# Design review: a minibinder for a secreted Bacteroidota protein

The target was a secreted protein from Bacteroidota, possibly a single domain of it. Its binding site combined strands bearing aromatic and other side chains with short helical stretches and loops rich in polar and charged residues.

Target sequence: MKKILLVCSLLCSILIFGQEKSGAKQFWENLQKQCGKSFEGEVKEGAANDTFRDKKLIMHIRNCDENTIRIPFFVGEDKSRTWVLSYKNDRIQLKHDHRHEDGSEDKVTQYGGTTSNSGSSTLQFFPADQQTCDLIPNAAANVWWITLDETSFTYNLRRIGSDRLFTVKFDITKTVPTPSAPWGWKD

Starting binder, 90 residues: GKKGKRKFSEEEKEKLLEEFKRLAEIYKKEFKEDYAYSGSDEEEIEEELEEFEELVEEYYEEFKEAVEGNNERKAKDIMREFKREFAGIF

Here is the predicted structure of the unmutated complex.
Amino acid sequence: MKKILLVCSLLCSILIFGQEKSGAKQFWENLQKQCGKSFEGEVKEGAANDTFRDKKLIMHIRNCDENTIRIPFFVGEDKSRTWVLSYKNDRIQLKHDHRHEDGSEDKVTQYGGTTSNSGSSTLQFFPADQQTCDLIPNAAANVWWITLDETSFTYNLRRIGSDRLFTVKFDITKTVPTPSAPWGWKD
Amino acid sequence: GKKGKRKFSEEEKEKLLEEFKRLAEIYKKEFKEDYAYSGSDEEEIEEELEEFEELVEEYYEEFKEAVEGNNERKAKDIMREFKREFAGIF
């Protein structure tokens, strides 16, 4: 009886543990399932920002491997932006890759942050990291976050201590034609 | 071949420089509001504004040089970097 109960308890623990995925891992796998697709977006917050106002907004989940997902974000004809997501040790890092039209790097590029915990399957938070603070002092209190559910992907930015919020929402239930490569794209 | 490249008219140059200045004033106002919201006092805000204005002036001089030199591609690149530094990451 004791030996049988102990074995049953261990087997149940192994089964439960073996099926359980962290929020970060589930988020990562769910995002990978969308690889190759392009979606149209709409600014939900911060529409007064001239950079994004009245622009056709498209994201393309262009490149996915086990530990990296690269997502060009097209703002009208501006093809300078790629979100670079990296998965390591149950954490996700977001970096912003920005290019000149000739493919060379912008001065302000490769900024972002890493999640401090596993988050959830639908929500990941990226506070600005030290490299970002050094590059862009005004961004030290920035927090990015990404949501992903069955119908939408959102990219969000807020400076803690400020009322201003930027949100773009992409409808992932409908694909759109894929734009040509972002500037400086290398396979 | 230079048929596909044109010089900015003096009117176009003036509009481009005024647009930069308009954005700079918007970003300055937003910067002051963010600092005041965080609990900073007027003296702290003025100290940070000096650094802000130095960086804006660096962008402006580069932009002005590109515009006056009819370098449309460089002017666009500088404007995009300027917006990213002061607005696009907020």

Every structure and outcome described here was computed, and none was measured. Each design was compared with its parent, the best design up to that point. Residues belong to the binder unless identified as the target's.

## The C-terminal loop and helix 3

The first design carried Ile89Gln, in the C-terminal loop, where isoleucine only grazed target Tyr111, Ala139, Asn142, Trp144 and Leu157. It ranked far higher and became the parent. Glutamine settled against target Tyr111, Ile136 and Ala139, with a hydrogen bond to target Asn142 and a backbone-mediated one to target Trp144. Neighbouring Phe90 also reached target Asn49 and Arg81. The amide probably satisfied polar groups that isoleucine could not.

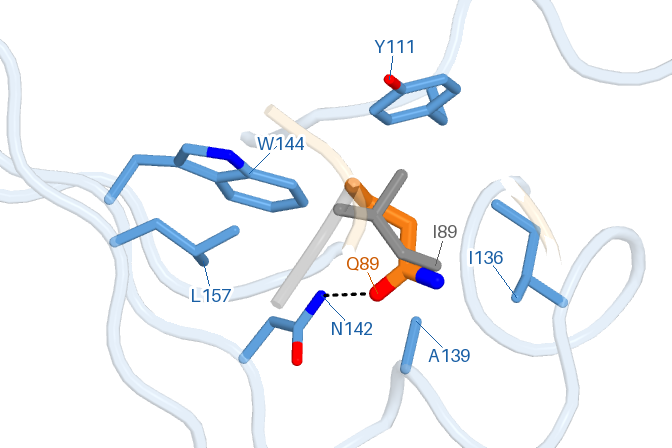
Ile89Gln, with the old side chain in gray, the new one in orange, and target residues including Tyr111, Asn142 and Trp144 in blue. These views use one predicted model apiece and draw its polar contacts as dashes; the discussion ignores those that don't recur across predictions.

Arg84Thr replaced a helix 3 arginine that touched target His98, Val108 and Tyr111 and paired with target Asp106, close to the positive target Arg81. The design ranked higher and was carried forward. Threonine retained contact with target Val108 and Tyr111, while Arg80 took over the salt bridge and reached target Ser80 and Arg99. A smaller, uncharged residue may have eased repulsion and made room for Arg80.

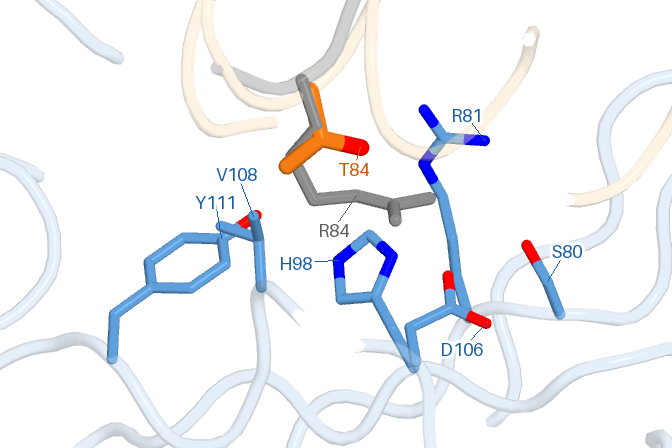
Arg84Thr among target Arg81, His98, Asp106, Val108 and Tyr111.

Asp77Asn neutralized a helix 3 residue resting on target His100. The ranking was about the same, and the parent stayed. Asparagine made the same contact, which apparently did not depend on charge.

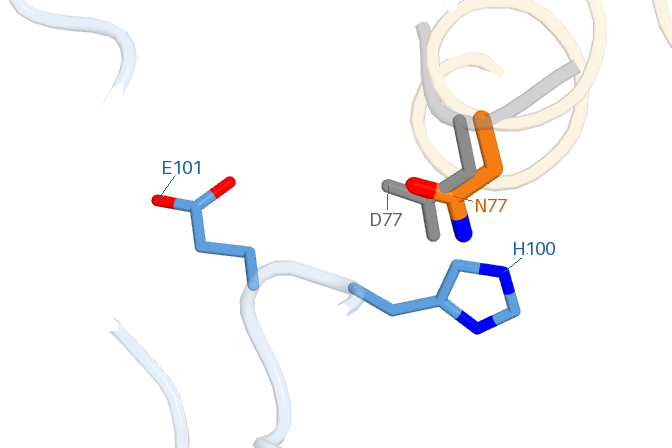
Asp77Asn beside target His100 and Glu101.

## Charged positions on helices 1 and 3

One design combined Glu19Lys, Arg73Val and Phe82Met. Glu19, on helix 1, lay near the similarly charged target Asp50; on helix 3, Arg73 touched target Glu101 and Phe82 had no lasting target contact. The combination ranked level with the parent and was not kept. Lys19 formed a salt bridge with target Asp50, Val73 still touched target Glu101, and Met82 remained off the interface. Small gains and losses may have cancelled.

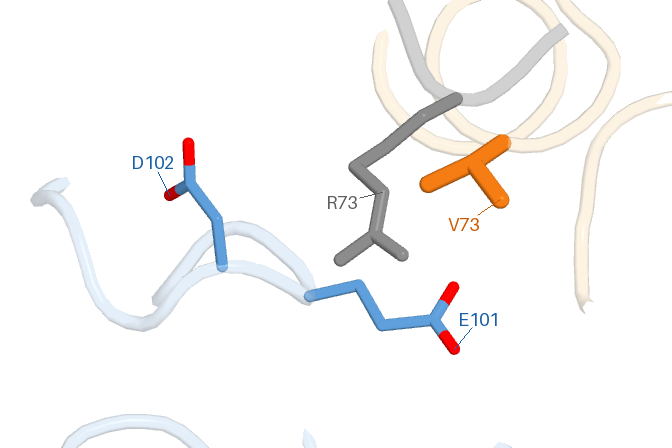
Arg73Val near target Glu101 and Asp102.

Glu19Arg, on its own, reversed the charge facing target Asp50. Predicted binding was essentially unchanged, so the parent stood. Arginine formed a salt bridge there, suggesting that this pairing was worth little, as is common when water competes for charged groups.

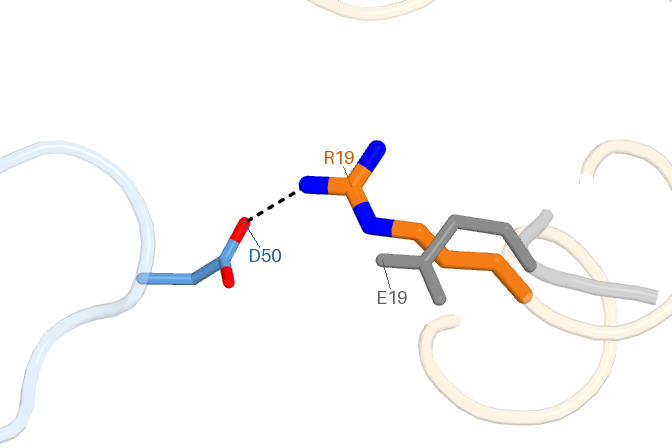
Glu19Arg with target Asp50.

## Helix 3, its adjoining loop and helix 2

Arg80Phe, Glu85Ser and Phe90Leu came together. On helix 3, Arg80 had engaged target Ser80, Arg99 and Asp106, and Glu85 had brushed target Val108, Leu135 and Ile136. The terminal Phe90 had rested against target Phe52, Leu157 and Phe166. This design ranked far lower and was dropped. The binder shifted, placing Phe80 against target His98, Val108 and Tyr111, Ser85 by target Asn138 and Arg159, and Leu90 against target Phe52, Phe73 and Tyr155. Salt bridges to target Asp106, Lys107 and Arg164 were lost, a plausible cost that could not be assigned to any one mutation.

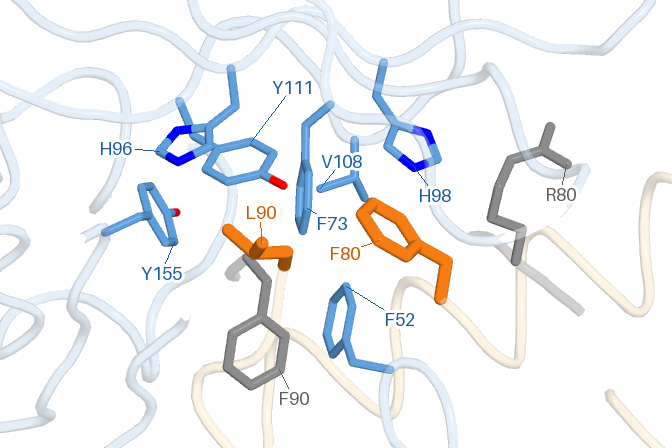
Phe90Leu and Arg80Phe with target Phe52, Phe73, His98, Val108, Tyr111 and Tyr155.

The next design joined Glu42Lys on helix 2, Asp77Asn on helix 3 and Gly88Glu in the loop. Of the old residues, only Asp77 had a steady partner, target His100. Expected to be a stronger binder, it became the parent with all three mutations. Glu88 hydrogen-bonded to target Asn49 and Thr51, Asn77 stayed on target His100, and Lys42 found no partner. Lys83 also reached target Thr51, and Gln89 and Phe90 reached target Tyr155. Better anchoring of the loop was a possible explanation, although Gly88Glu was never tested alone.

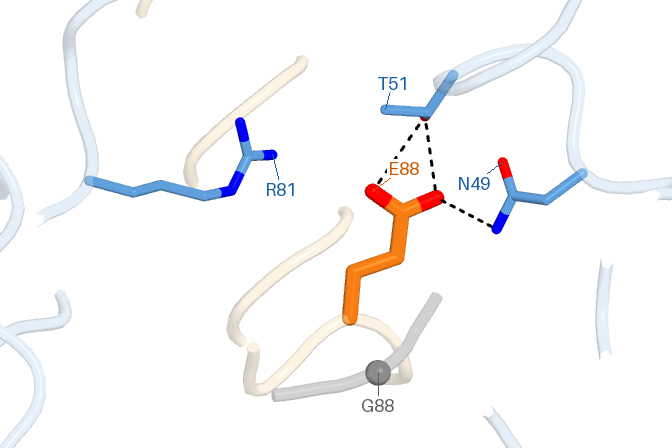
Gly88Glu with target Asn49, Thr51 and Arg81.

Arg73Val, now alone, replaced an arginine that formed a salt bridge with target Glu101 in this parent. The rank hardly moved, and arginine was retained. Valine made no regular target contact, so the bridge appeared dispensable.

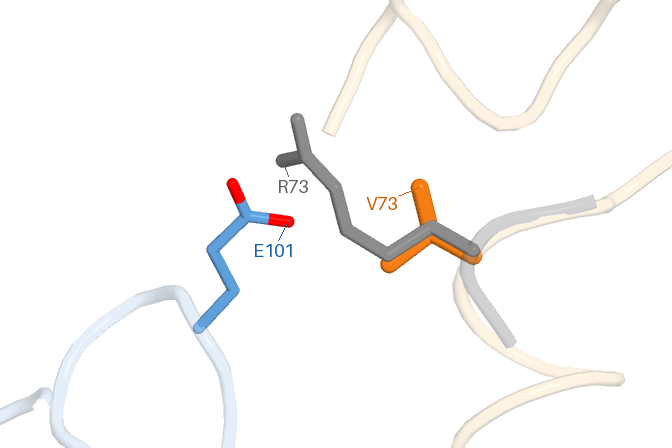
Arg73Val with target Glu101.

Gly69Asn added a side chain at a helix 2 position with no persistent target contact. It ranked alongside the parent and was not adopted. Asparagine also stayed clear of the target, which probably explained the result.

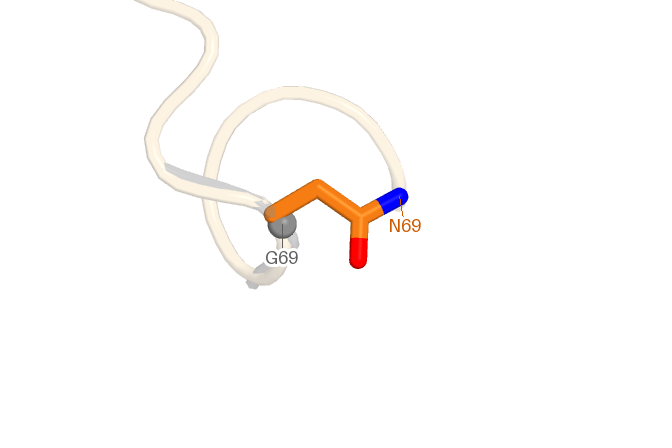
Gly69Asn, with no target residue near enough to be drawn.

## Arginines facing target aspartates

Arg22Leu altered the helix 1 residue that paired with target Asp50. The design was expected to bind about as well as the parent, which remained in place. Leucine lost the contact, while Arg80 gained a hydrogen bond to target Ser80. Pairing with target Asp50 again seemed to matter little.

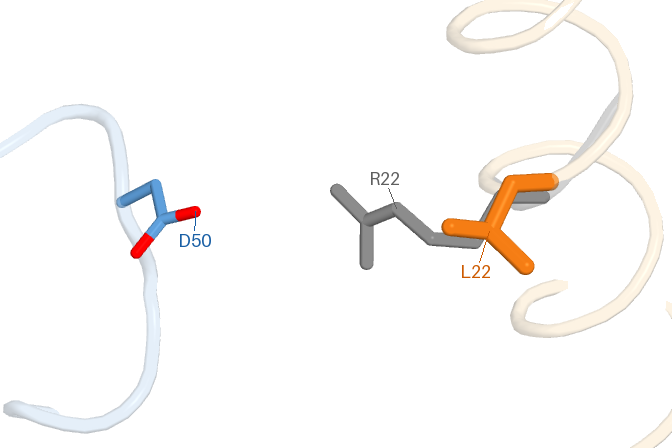
Arg22Leu with target Asp50.

Arg80Tyr exchanged the arginine that lay against target Ser80, hydrogen-bonded to the backbone of target Arg99 and bridged to target Asp106. It ranked lower and was set aside. Tyrosine made hydrogen bonds to target Ser80, Arg81 and His98, but Lys83 lost its bond to target Thr51. The new bonds apparently could not replace arginine's charge pairing and backbone contact.

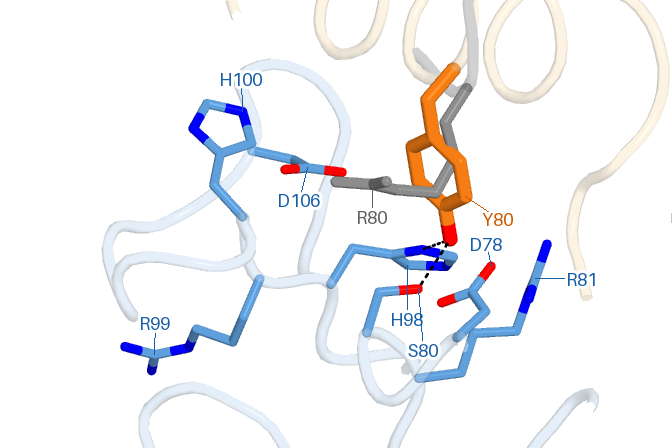
Arg80Tyr among target Ser80, Arg81, His98, Arg99 and Asp106.

## The target's aromatic patch and nearby loops

Ser9Thr, Thr84Ile and Phe90Ile were made together. Ser9 sat in a loop off the interface, Thr84 touched target Val108 and Tyr111, and Phe90 lay against target Phe52, Tyr155, Leu157 and Phe166. The design ranked about even and was not carried forward. Thr9 stayed unengaged, Ile84 added target His98, and Ile90 met target Phe52, Phe73, Tyr155 and Phe166 while preserving backbone hydrogen bonds to target Arg81 and Tyr111. An aromatic ring therefore seemed optional at position 90, at least in this combination.

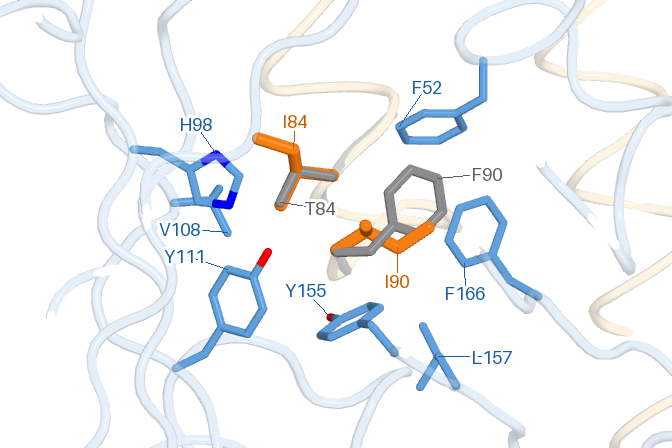
Phe90Ile and Thr84Ile with target Phe52, His98, Val108, Tyr111, Tyr155 and Phe166.

Asn77Asp restored the original residue at the contact with target His100. No clear change in rank followed, and Asn77 stayed. Aspartate kept the contact, further suggesting that this position had contributed little to the earlier three-mutation gain.

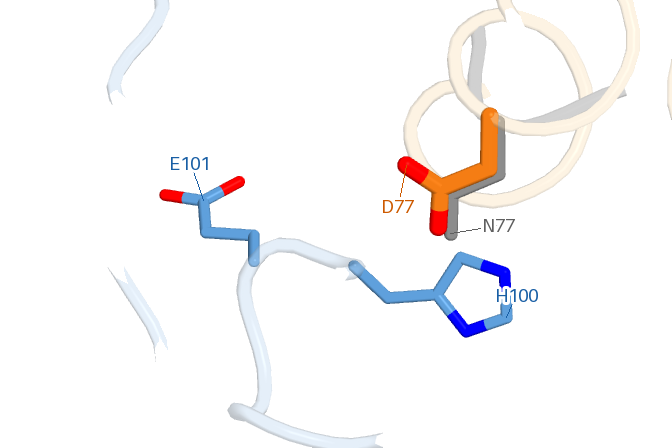
Asn77Asp beside target His100 and Glu101.

Gln89Tyr replaced the loop glutamine that touched target Tyr111 and Ala139 and hydrogen-bonded with target Asn142, Trp144 and Tyr155. The prediction was a far weaker binder, and glutamine was retained. Tyrosine lost those contacts and merely skimmed target Asn138, while Glu30 lost its salt bridge to target Arg164. The ring was probably too bulky for the space and unable to reproduce the amide's bonding.

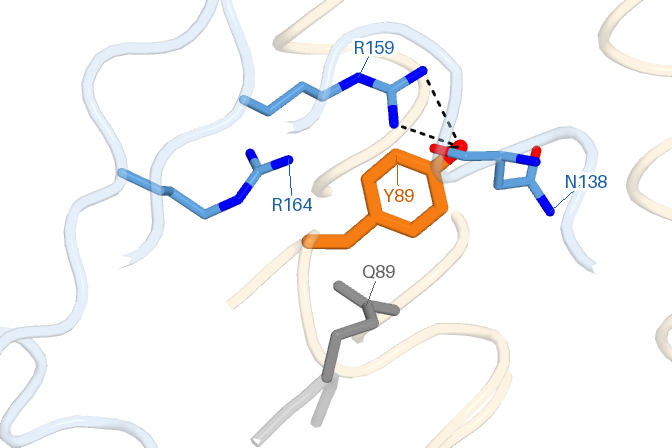
Gln89Tyr, with the old binder overlaid on the new pose, near target Asn138, Arg159 and Arg164.

Next door, Glu88Tyr changed the residue bonded to target Asn49 and Thr51. This design ranked far below the parent and was discarded. Tyrosine lay instead against target Leu157 and Phe166, and hydrogen bonds from Arg80 to target Arg99 and from Gln89 to target Tyr155 disappeared. It likely gave up a polar anchor while crowding the surface used by Phe90.

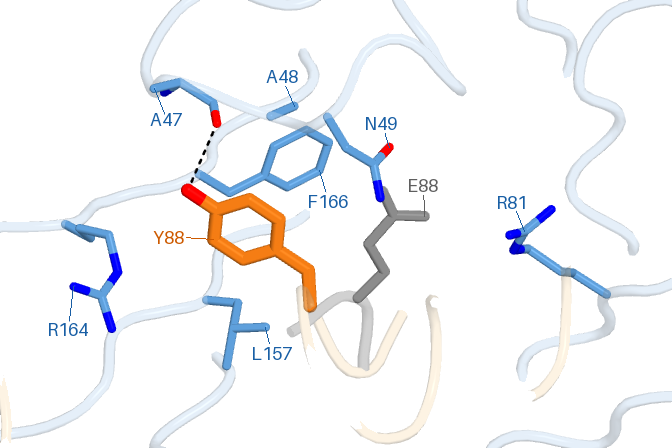
Glu88Tyr with target Asn49, Arg81, Leu157 and Phe166.

## Helices 1 and 3 against the target's loops

Glu19Lys and Tyr37Arg on helix 1 were combined with Glu85Gln on helix 3. In this parent, Glu19 had no steady partner, Tyr37 touched target Gly161, and Glu85 touched target Val108. The design ranked much like the parent, which was kept. Lys19 and Arg37 formed salt bridges with target Asp50 and Asp163, respectively, and Gln85 bonded to the backbone of target Leu135. Arg22 lost its own bridge to target Asp50, so the additions may partly have been exchanges.

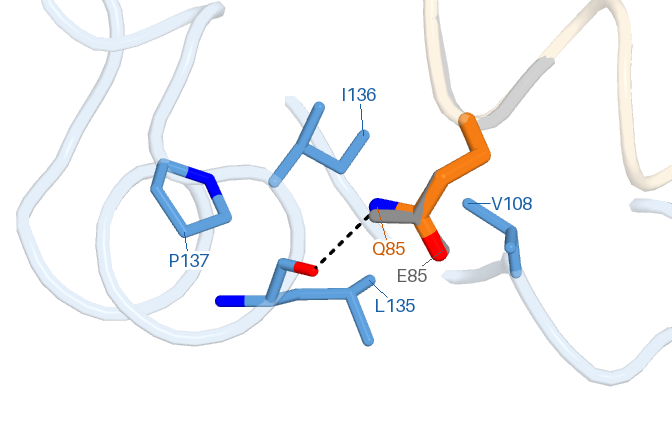
Glu85Gln near target Val108, Leu135, Ile136 and Pro137.

Glu19Lys and Glu85Gln then appeared with Phe31Trp, at a helix 1 position in slight contact with target Asn138. Expected binding was again about equal, and none was adopted. Lys19 and Trp31 only grazed target Asp50 and Asn138, respectively, and Arg22 again lost its bridge. Gln85 repeated its bond to target Leu135, apparently with little net benefit.

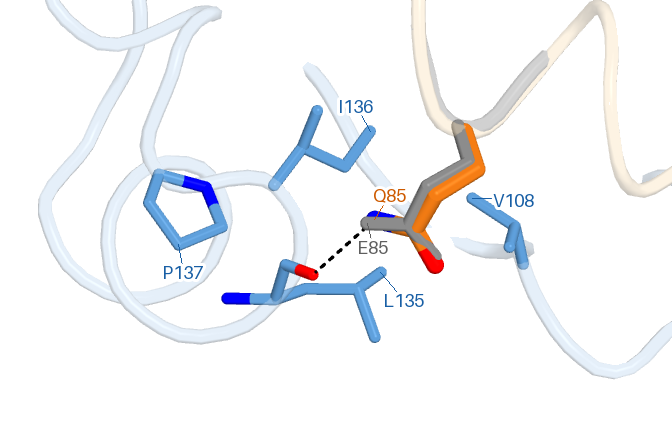
Glu85Gln with target Val108, Leu135, Ile136 and Pro137.

Arg80Trp put an indole in place of the arginine contacting target Ser80, Arg99 and Asp106. It ranked far lower, leaving the parent unchanged. Tryptophan gave up those partners for target Trp183, and hydrogen bonds from Lys83 to target Thr51 and from Phe90 to target Arg81 were lost. As with tyrosine, a neutral ring seemed a poor substitute for a flexible cation.

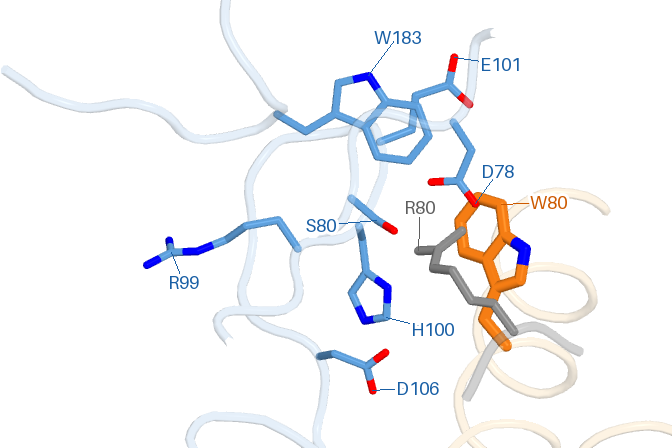
Arg80Trp among target Ser80, Arg99, Asp106 and Trp183.

## The whole interface

The best design carried Glu42Lys, Asp77Asn, Arg84Thr, Gly88Glu and Ile89Gln. It ranked far higher than the start, and its interface was predicted with confidence.

Final sequence: GKKGKRKFSEEEKEKLLEEFKRLAEIYKKEFKEDYAYSGSDKEEIEEELEEFEELVEEYYEEFKEAVEGNNERKAKNIMREFKTEFAEQF

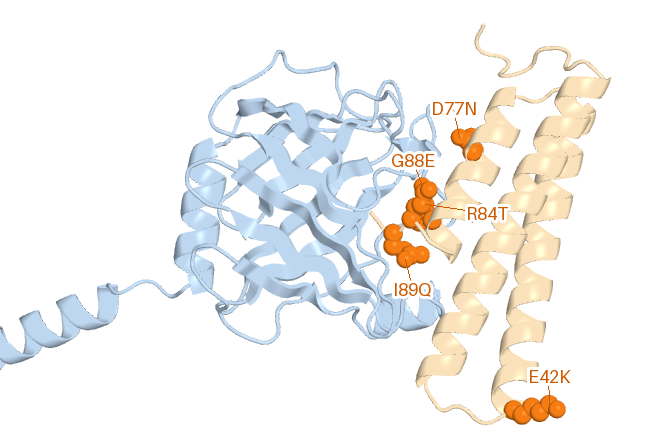
The final complex, with the target in pale blue, the binder in pale orange and side chains that differ from the start as orange spheres.

The predictions favored an interface carried by the C-terminal loop and helix 3. The clearest preference was glutamine at 89, hydrogen-bonded to target Asn142. Around it, they favored glutamate at 88 facing target Asn49 and Thr51, and a hydrophobic residue at 90 against target Phe52, Tyr155 and Phe166. On helix 3, they favored arginine at 80, paired with target Asp106, and a compact, uncharged residue at 84 against target Val108 and Tyr111.

Charge changes at 19, 22, 73 and 77 made little difference to predicted binding. What the predictions argued against was an aromatic ring at 80, 88 or 89, where this target appeared to prefer flexible polar side chains with specific partners.